Changing an antibody Fv against RNA polymerase subunit omega

The surface this antibody covers is mostly helical, with a short loop leading into the main helix and a mix of exposed hydrophobic and charged side chains. It belongs to DNA-directed RNA polymerase subunit omega from Planctomycetota. Every structure and outcome here is a computer prediction, and none has been tested at the bench.

Target sequence: MIEALKSDEIVNKVGGRFKLTALIQKRMLELMDGARPLIERDDRMTDLEVVIQEVLQDKLTIDYAASGLAEPE

Starting Fv: VH: EVQLVESGGGLVQPGRSLTLSCGASGFTFSSYAMHWVRQAPGKGLEWVSGIEHDGSDTGYADSVKGRFIISRDNAKNSLYLHMRSLTAEDTALYYCAKLPFPFDSDENAENYWGQGTLVTVSS VL: QSVLTQPPSVSAAPGQKVAISCSGSTSNIGRFDVSWYQQFPGTAPKLLLYDNNKRASGIPDRFSGSKSGTSATLGITGLQTGDEAVYFCSTGDLRRLGILFGGGTKLTVL

Predicted starting complex, target first:
């Protein structure tokens, strides 16, 4: 488990753990499809680590996290 | 002694609504995210929905999104699942649970499950 | 509906060992840690393993787990008749919010 996911910082930045999970899922699929990382990528970084750094470095917006997600009323 | 007790299941017709309840005791309910997981007769487990400790964030499986609403009342140590537009595919034993969630801290690998409440959707 | 494939059943004699497989894909087991649950008839599931190979509190070391590529394995040695249960794997999935469960494997100890 990546250490950054265990902290409140990333969860609070996105606005909730379920929102964070959805954002990570969406962005990881984009990276799998060949999207360019929005941060400098070390050869050893997994796609998940890239997405987490993209969030922590404010490369992804909260509107991005919400896109394609249905919220309850 | 930790207890999670589900109630509110029963037989309902397709298209109808039903609300499940879960009463919690023996742990600090308001400190933990909670989940509903269901198991169709003779089948595997399916995560249905989850809610953060304070109710500020919720998640739903695609199969129930738009039809089910999870909520909690921390003052009553209670978790709820409001189910609308039920179909036969929703027939299952519904569990209230405290579970590790993907991307959660795993420092406490404890999990708690209730006994389940049966929902049968049939004409 | 289950994208995690487990054999429907396995069996072995007391004292023997079994391995229960869980096959997934790069979108689930290939990316996320695996947990294993034990379920006795008429009861709720119970966590056995988390983080691929870590035992939950009170689980004896004859229960073990491993993961390779897109597959995970639950190993049980020194089988006892009390181990008869259904065993489920679980993990996250890039395509689905929440927790994904395998279809379950019924273990019979003869």
């Amino acid at each position: 488990m990546i250490e950054a996911l265990k902290s409140d910082e990333i969860v609070n930045k996105v606005g909730g753990r379920f929102k964070l999970t959805a954002l990570i899922q969406k962005r990881m699929l984009e990276l799998m499809d060949g999207a360019r990382p929005l941060i400098e990528r070390d050869d050893r970084m997994t796609d998940l680590e890239v997405v987490i750094q993209e969030v922590l470095q404010d490369k992804l917006t909260i509107d991005y996290a919400a896109s394609g997600l249905a919220e309850p009323e | 002694e930790v207890q999670l007790v589900e109630s509110g299941g029963g037989l309902v017709q397709p298209g109808r609504s039903l609300t499940l309840s879960c009463g919690a005791s023996g742990f600090t309910f308001s400190s933990y995210a909670m989940h509903w997981v269901r198991q169709a007769p003779g089948k595997g487990l399916e995560w249905v929905s989850g809610i953060e400790h304070d109710g500020s964030d919720t998640g739903y499986a695609d199969s129930v999104k738009g039809r089910f609403i999870i909520s909690r009342d921390n003052a009553k140590n209670s978790l709820y699942l409001h189910m609308r537009s039920l179909t036969a595919e929703d027939t299952a034993l519904y569990y209230c649970a405290k579970l590790p969630f993907p991307f959660d801290s795993d420092e406490n690998a404890e999990n708690y499950w209730g006994q389940g409440t049966l929902v049968t959707v049939s004409s | 509906q289950s994208v995690l494939t487990q054999p429907p059943s396995v069996s072995a004699a007391p004292g023997q060992k079994v391995a229960i497989s869980c096959s997934g894909s790069t979108s689930n087991i290939g990316r996320f840690d695996v947990s294993w649950y034990q379920q006795f008839p008429g009861t709720a599931p119970k966590l056995l393993l988390y983080d691929n190979n870590k035992r939950a509190s009170g689980i004896p070391d004859r229960f073990s787990g491993s993961k390779s590529g897109t597959s995970a394995t639950l190993g049980i040695t020194g089988l006892q008749t009390g181990d008869e249960a259904v065993y489920f794997c679980s993990t996250g999935d890039l395509r689905r919010l929440g927790i994904l469960f395998g279809g379950g494997t019924k273990l019979t100890v003869l």

Binder residues carry HC (heavy chain) or LC (light chain), and residues without a prefix belong to the target. Numbering runs sequentially along each chain. At the start, HC CDR2 meets target R17, F18 and K19, HC CDR3 reaches across to L5, I24 and L48, and LC CDR3 lies along the helix from T21 to L29. Each variant is built on and compared with the best design so far, which I call the template.

The way I see it, LC R95Y is a predicted gain for binding. Both side chains rest on target L29, but an aromatic ring is probably a better partner for leucine than a flexible, charged arginine. Next door, LC L94 picks up M32, although LC R31 loses its salt bridge to D47. The tyrosine goes into the template.

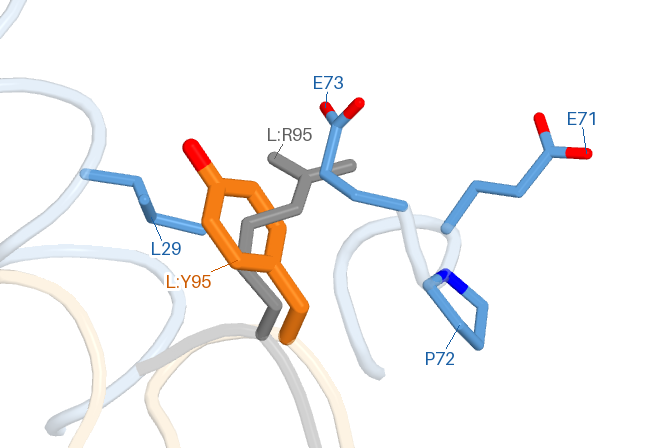
LC R95Y near target L29, E71, P72 and E73, with the old side chain gray, the new one orange and target residues blue. In every panel, a dashed line is a polar contact in that particular model; the discussion ignores those that don't recur across predictions.

Predicted affinity following HC F101P with LC L94F turns out far lower, and no reliable binding arrangement emerges. HC F101 normally lies against F18 and T21, while LC L94 covers M28, L29 and M32. Proline removes an aromatic face and constrains the backbone, and phenylalanine may be too bulky for the leucine's spot. Either could be responsible.

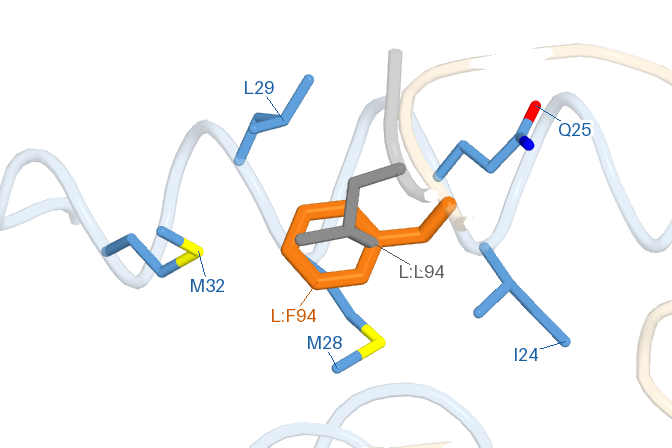
LC L94F, laid onto the template's pose, with target I24, Q25, M28, L29 and M32.

Relative to the template, LC R96I seems to disfavor the modelled complex. The arginine's backbone hydrogen bonds to Q25, whereas isoleucine only grazes that residue. The binder shifts, and HC F101 leaves T21. A branched side chain may alter the loop shape that presents this backbone to the helix.

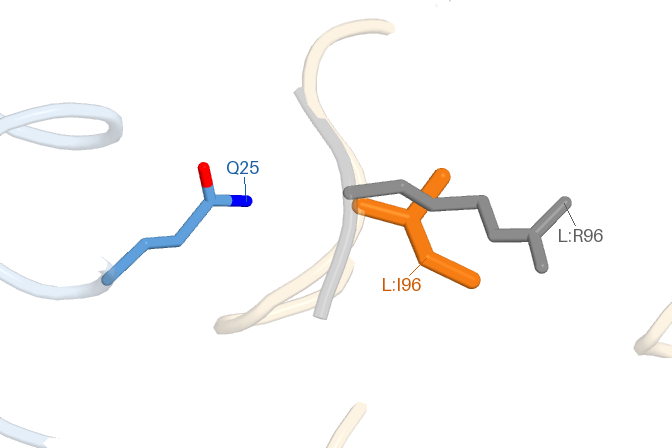
LC R96I beside target Q25, with the old binder laid onto the new pose.

So, HC I51V plus LC L94Q versus the template: the variant is predicted to bind far more weakly, with no dependable pose. HC I51 hardly reaches F18, while LC L94 covers a leucine and two methionines that offer little to a polar amide. I suspect the glutamine, but this pair cannot separate the two changes.

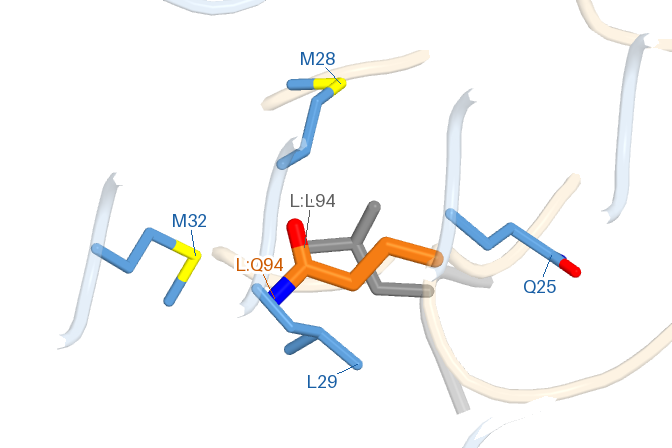
LC L94Q, laid onto the template's pose, with target Q25, M28, L29 and M32.

It seems that HC S56D, placed in the template, is unfavorable to predicted binding. Serine only brushes K19, and aspartate gains a backbone hydrogen bond to it. However, the pose moves, HC D57 loses its salt bridge to K19, and HC H35 comes off F18. A second acid may disturb a lysine pairing that is already satisfied.

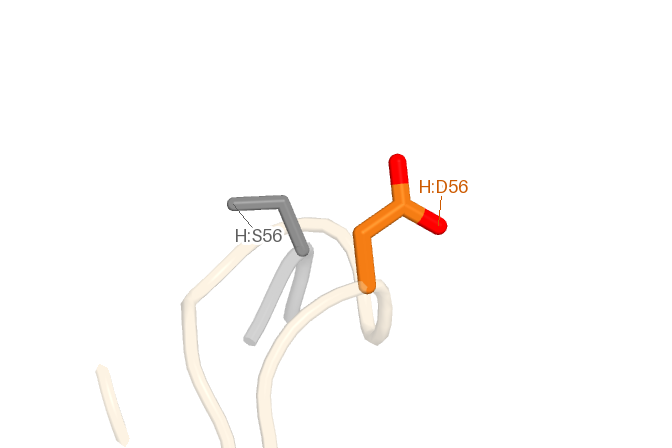
HC S56D, with no target residue close enough to be drawn.

As I read it, LC R96K is a loss for computed binding. Lysine keeps the charge but only skims T21 and Q25. As with isoleucine, the backbone bond to Q25 disappears and the binder shifts. Positive charge alone apparently does not hold this loop in place.

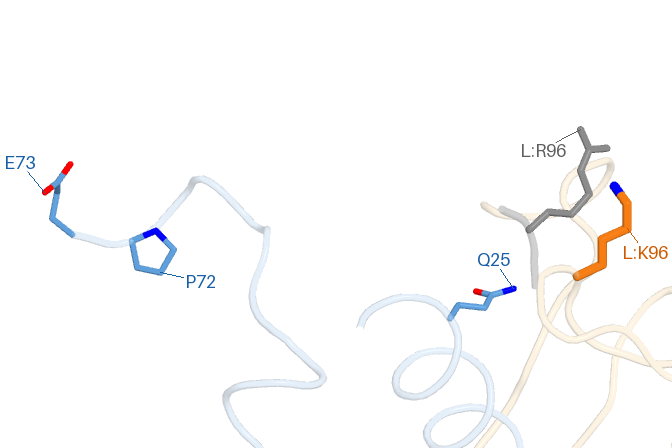
LC R96K with target Q25, P72 and E73.

Expected affinity after HC G50D comes out far lower, and the variant finds no convincing pose. The glycine sits just at the edge of F18. Aspartate probably crowds that space and buries a charge beside a hydrophobic ring.

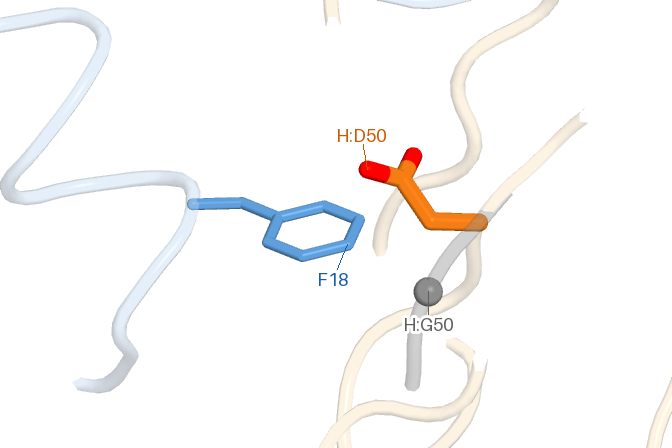
HC G50D next to target F18.

Compared with the template, HC S105P appears to favor the predicted complex. Serine lies against K6 and S7, and proline against L5 and K6. Elsewhere, HC E52 loses its salt bridge to R17 and HC W47 leaves F18, so the contacts do not readily explain the gain. The proline is carried forward.

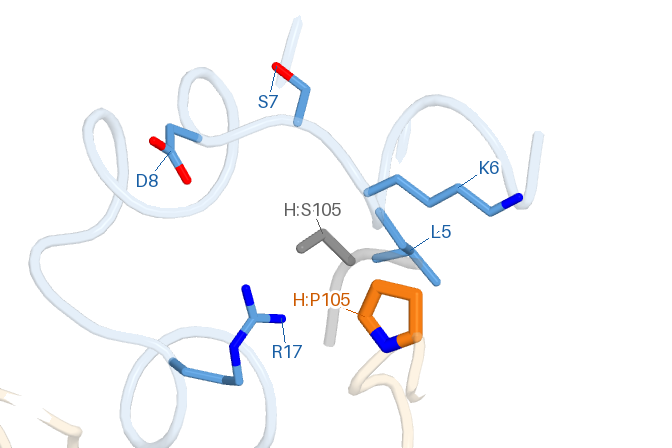
HC S105P with target L5, K6, S7, D8 and R17.

For HC H53K versus the template, the prediction is that they bind about the same. Neither histidine nor lysine holds a steady target contact, and the loss of a backbone hydrogen bond from HC P102 to T21 has no evident cost. The template stays as it is.

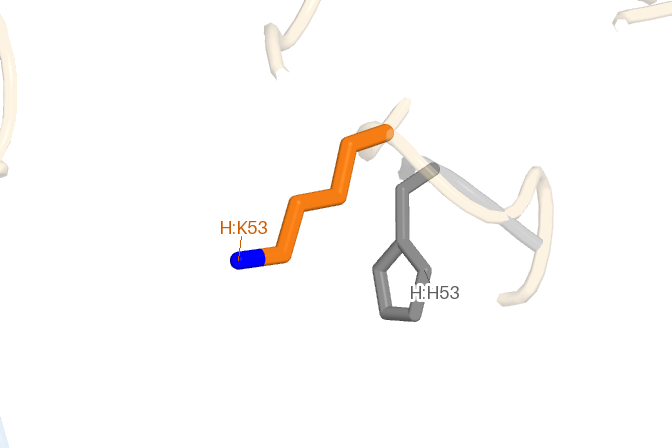
HC H53K, with no target residue near enough to be drawn.

HC I51V with HC E52F seems inconsequential for modelled binding, and neither is kept. Valine, like isoleucine, barely reaches F18. Phenylalanine gives up the glutamate's contact with F18 and its hydrogen bond to the R17 backbone, but still leans on R17, perhaps enough to compensate. Since HC I51V is tolerated here, LC L94Q looks the likelier cause of the earlier collapse.

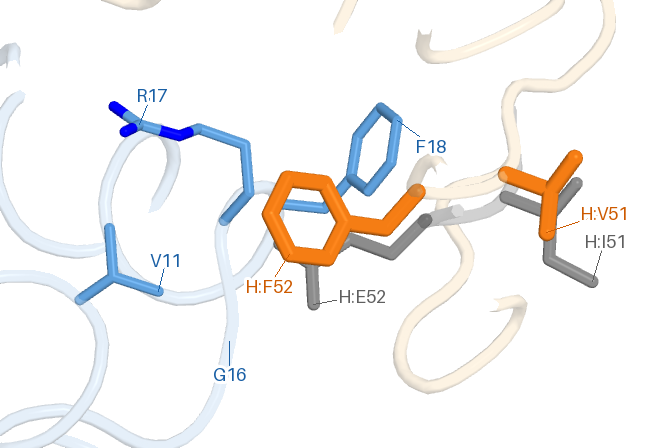
HC E52F and HC I51V with target V11, G16, R17 and F18.

To my eye, HC H53K together with HC D106E is a predicted gain. The lysine now forms a salt bridge with D8, HC E52 regains its bridge to R17, and HC A33 settles against R17. The new glutamate merely grazes M1, where aspartate had no steady contact. Lysine alone made no difference, so HC D106E seems to matter, by itself or by helping the lysine engage. Both join the template.

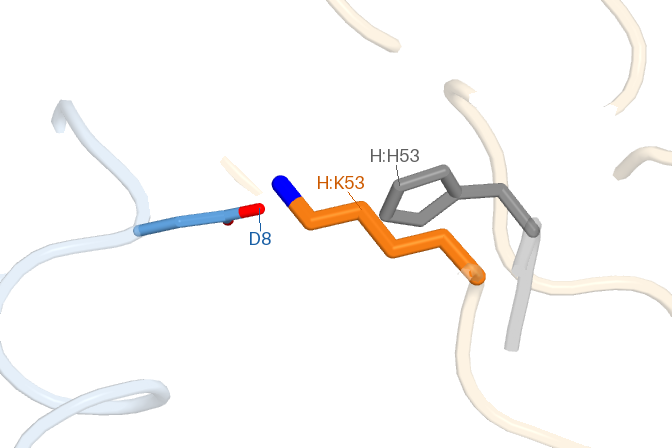
HC H53K with target D8.

Computed affinity following HC P100L with LC G92L turns out higher. LC L92 packs against T21 and Q25, where glycine had no lasting contact, and LC F32 takes over from LC R31 on M28. HC position 100 has no steady target contact before or after. Filling space along the helix is the obvious reading, but freeing HC CDR3 from a proline could also contribute. Both changes are kept.

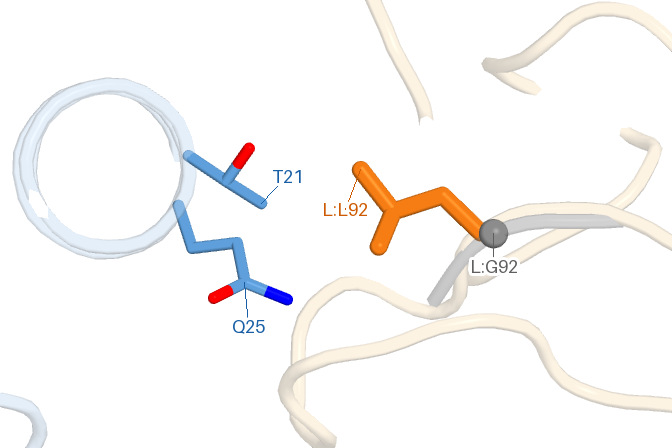
LC G92L with target T21 and Q25.

Relative to the template, the reversion HC P105S seems to leave predicted complex formation unaffected. Both residues now rest on K6 and S7. The proline stays, but its earlier advantage apparently depends on the surrounding sequence.

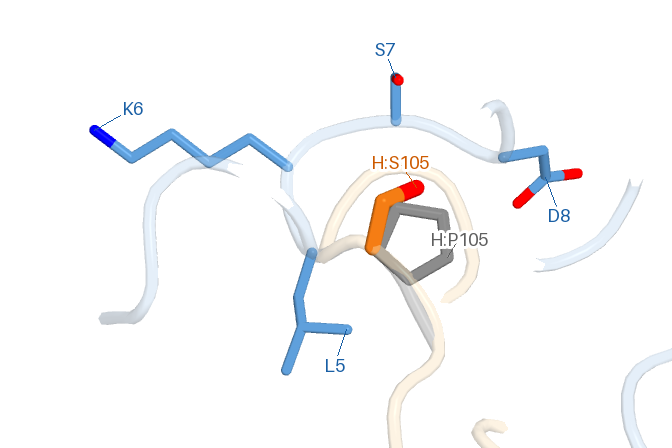
HC P105S with target L5, K6, S7 and D8.

So, HC F103Y plus HC N108Y versus the template: the variant is expected to bind more weakly. HC F103 fits among L5, T21, I24 and L48, and tyrosine keeps only L5 and L48. HC Y108 gains a hydrogen bond to D8, where asparagine just brushed R17. The added hydroxyl at HC 103 may suit its largely hydrophobic pocket poorly, though either change could carry the cost.

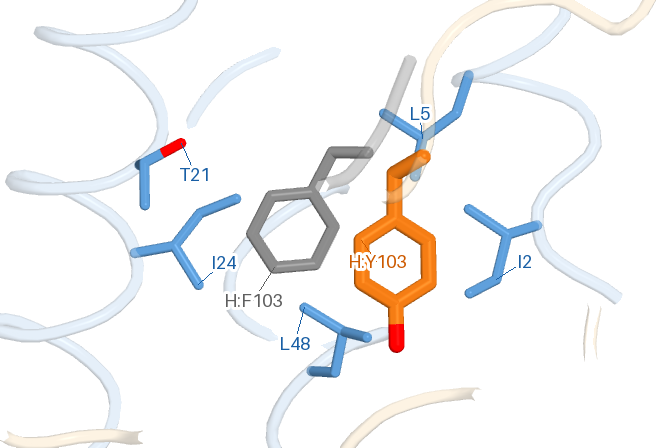
HC F103Y with target I2, L5, T21, I24 and L48.

It seems that HC G59P with HC F103L is unfavorable to computed binding. Leucine retains only L5 of the phenylalanine's partners. Proline packs on F18, which glycine hardly touched, but HC W47 comes off that ring. An underfilled pocket is plausible, and so is a distorted HC CDR2. Still, both replacements of HC F103 lose T21 and I24.

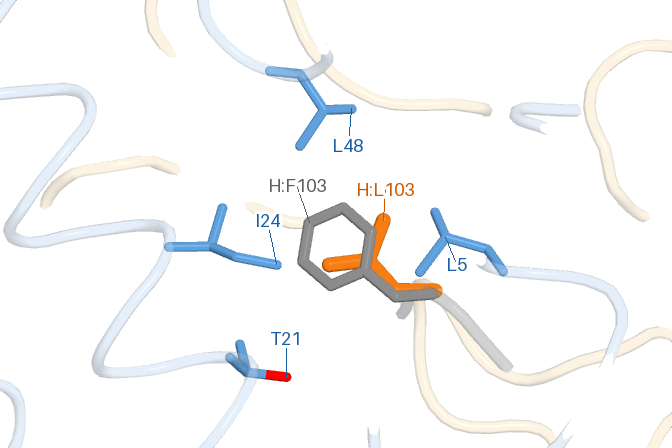
HC F103L with target L5, T21, I24 and L48.

The way I see it, LC L97F is a non-event for predicted binding. Leucine contacts T21, and phenylalanine extends that to F18 and A22. There seems to be room for a ring, but the extra contact brings no clear benefit, so leucine stays.

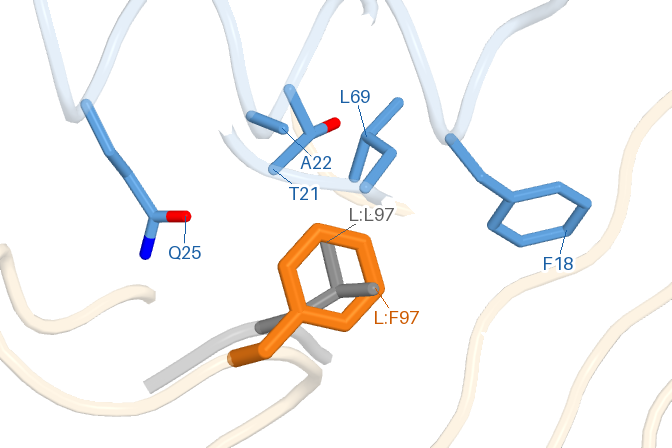
LC L97F with target F18, T21, A22, Q25 and L69.

Modelled affinity following HC G50W turns out far lower. Tryptophan does pack on R17 and F18, which glycine cannot do, but HC H35 loses F18, HC A33 loses R17, and the salt bridge from HC K53 to D8 breaks. With both an acid and an aromatic faring so poorly, I infer that this position needs to leave room for F18.

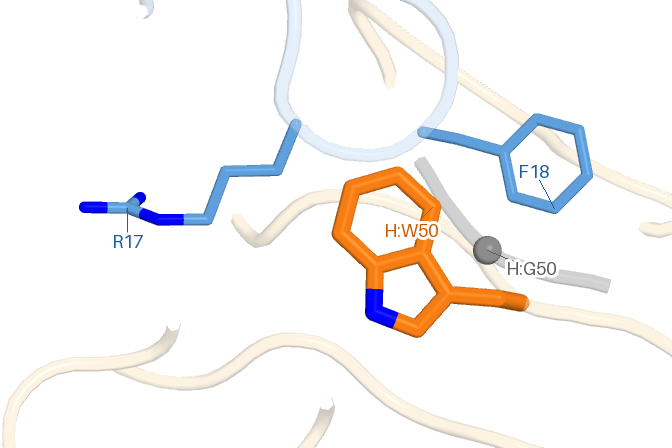
HC G50W with target R17 and F18.

Against the template, HC T58N with LC L92F appears to leave the predicted complex about as favorable as before. HC position 58 remains at the fringe of F18. Phenylalanine covers T21 and Q25 as leucine does, suggesting that either hydrophobic shape can fill the space. Neither change is kept.

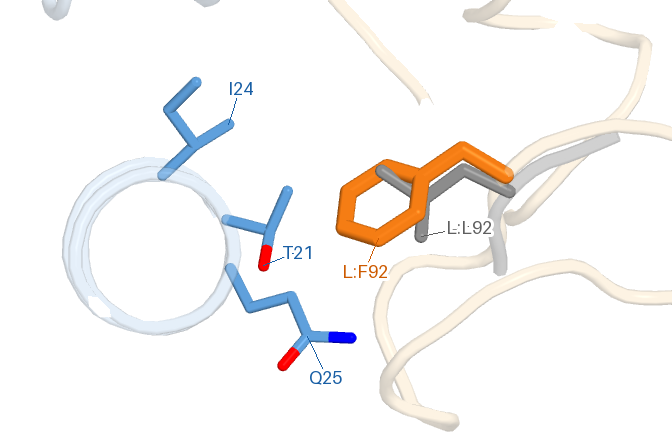
LC L92F with target T21, I24 and Q25.

The best design overall carries HC H53K, P100L, S105P and D106E with LC G92L and R95Y. It is predicted to bind far better than the starting Fv, with a confidently modelled interface.

Final Fv: VH: EVQLVESGGGLVQPGRSLTLSCGASGFTFSSYAMHWVRQAPGKGLEWVSGIEKDGSDTGYADSVKGRFIISRDNAKNSLYLHMRSLTAEDTALYYCAKLLFPFDPEENAENYWGQGTLVTVSS VL: QSVLTQPPSVSAAPGQKVAISCSGSTSNIGRFDVSWYQQFPGTAPKLLLYDNNKRASGIPDRFSGSKSGTSATLGITGLQTGDEAVYFCSTLDLYRLGILFGGGTKLTVL

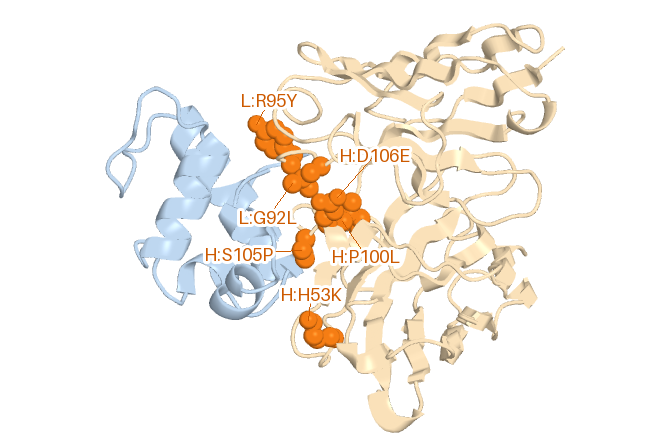
The final complex, with the target pale blue, the binder pale orange and side chains that differ from the start as orange spheres.

Around target R17, F18 and K19, the predictions favor a close fit. HC H35, W47 and F101 surround F18, with glycine at HC 50 leaving room. HC D57 bonds to the target backbone and pairs with K19, while HC D104 and the more replaceable HC E52 pair with R17. HC K53 reaches D8 when accompanied by HC E106.

Along the helix, they favor hydrophobic cover: phenylalanine at HC 103 among L5, T21, I24 and L48, leucine at LC 94 over M28, L29 and M32, and tyrosine at LC 95 on L29. Leucine or phenylalanine serves at LC 92 and LC 97, and arginine at LC 96 preserves the backbone bond to Q25.

The predictions argue against bulk or charge at HC 50, another acid at HC 56, and isoleucine or lysine at LC 96. They also suggest leaving HC F101, HC F103 and LC L94 alone, although those were only changed in pairs. Above all, they disfavor a new contact that comes at the expense of the existing fit around F18 and the helix.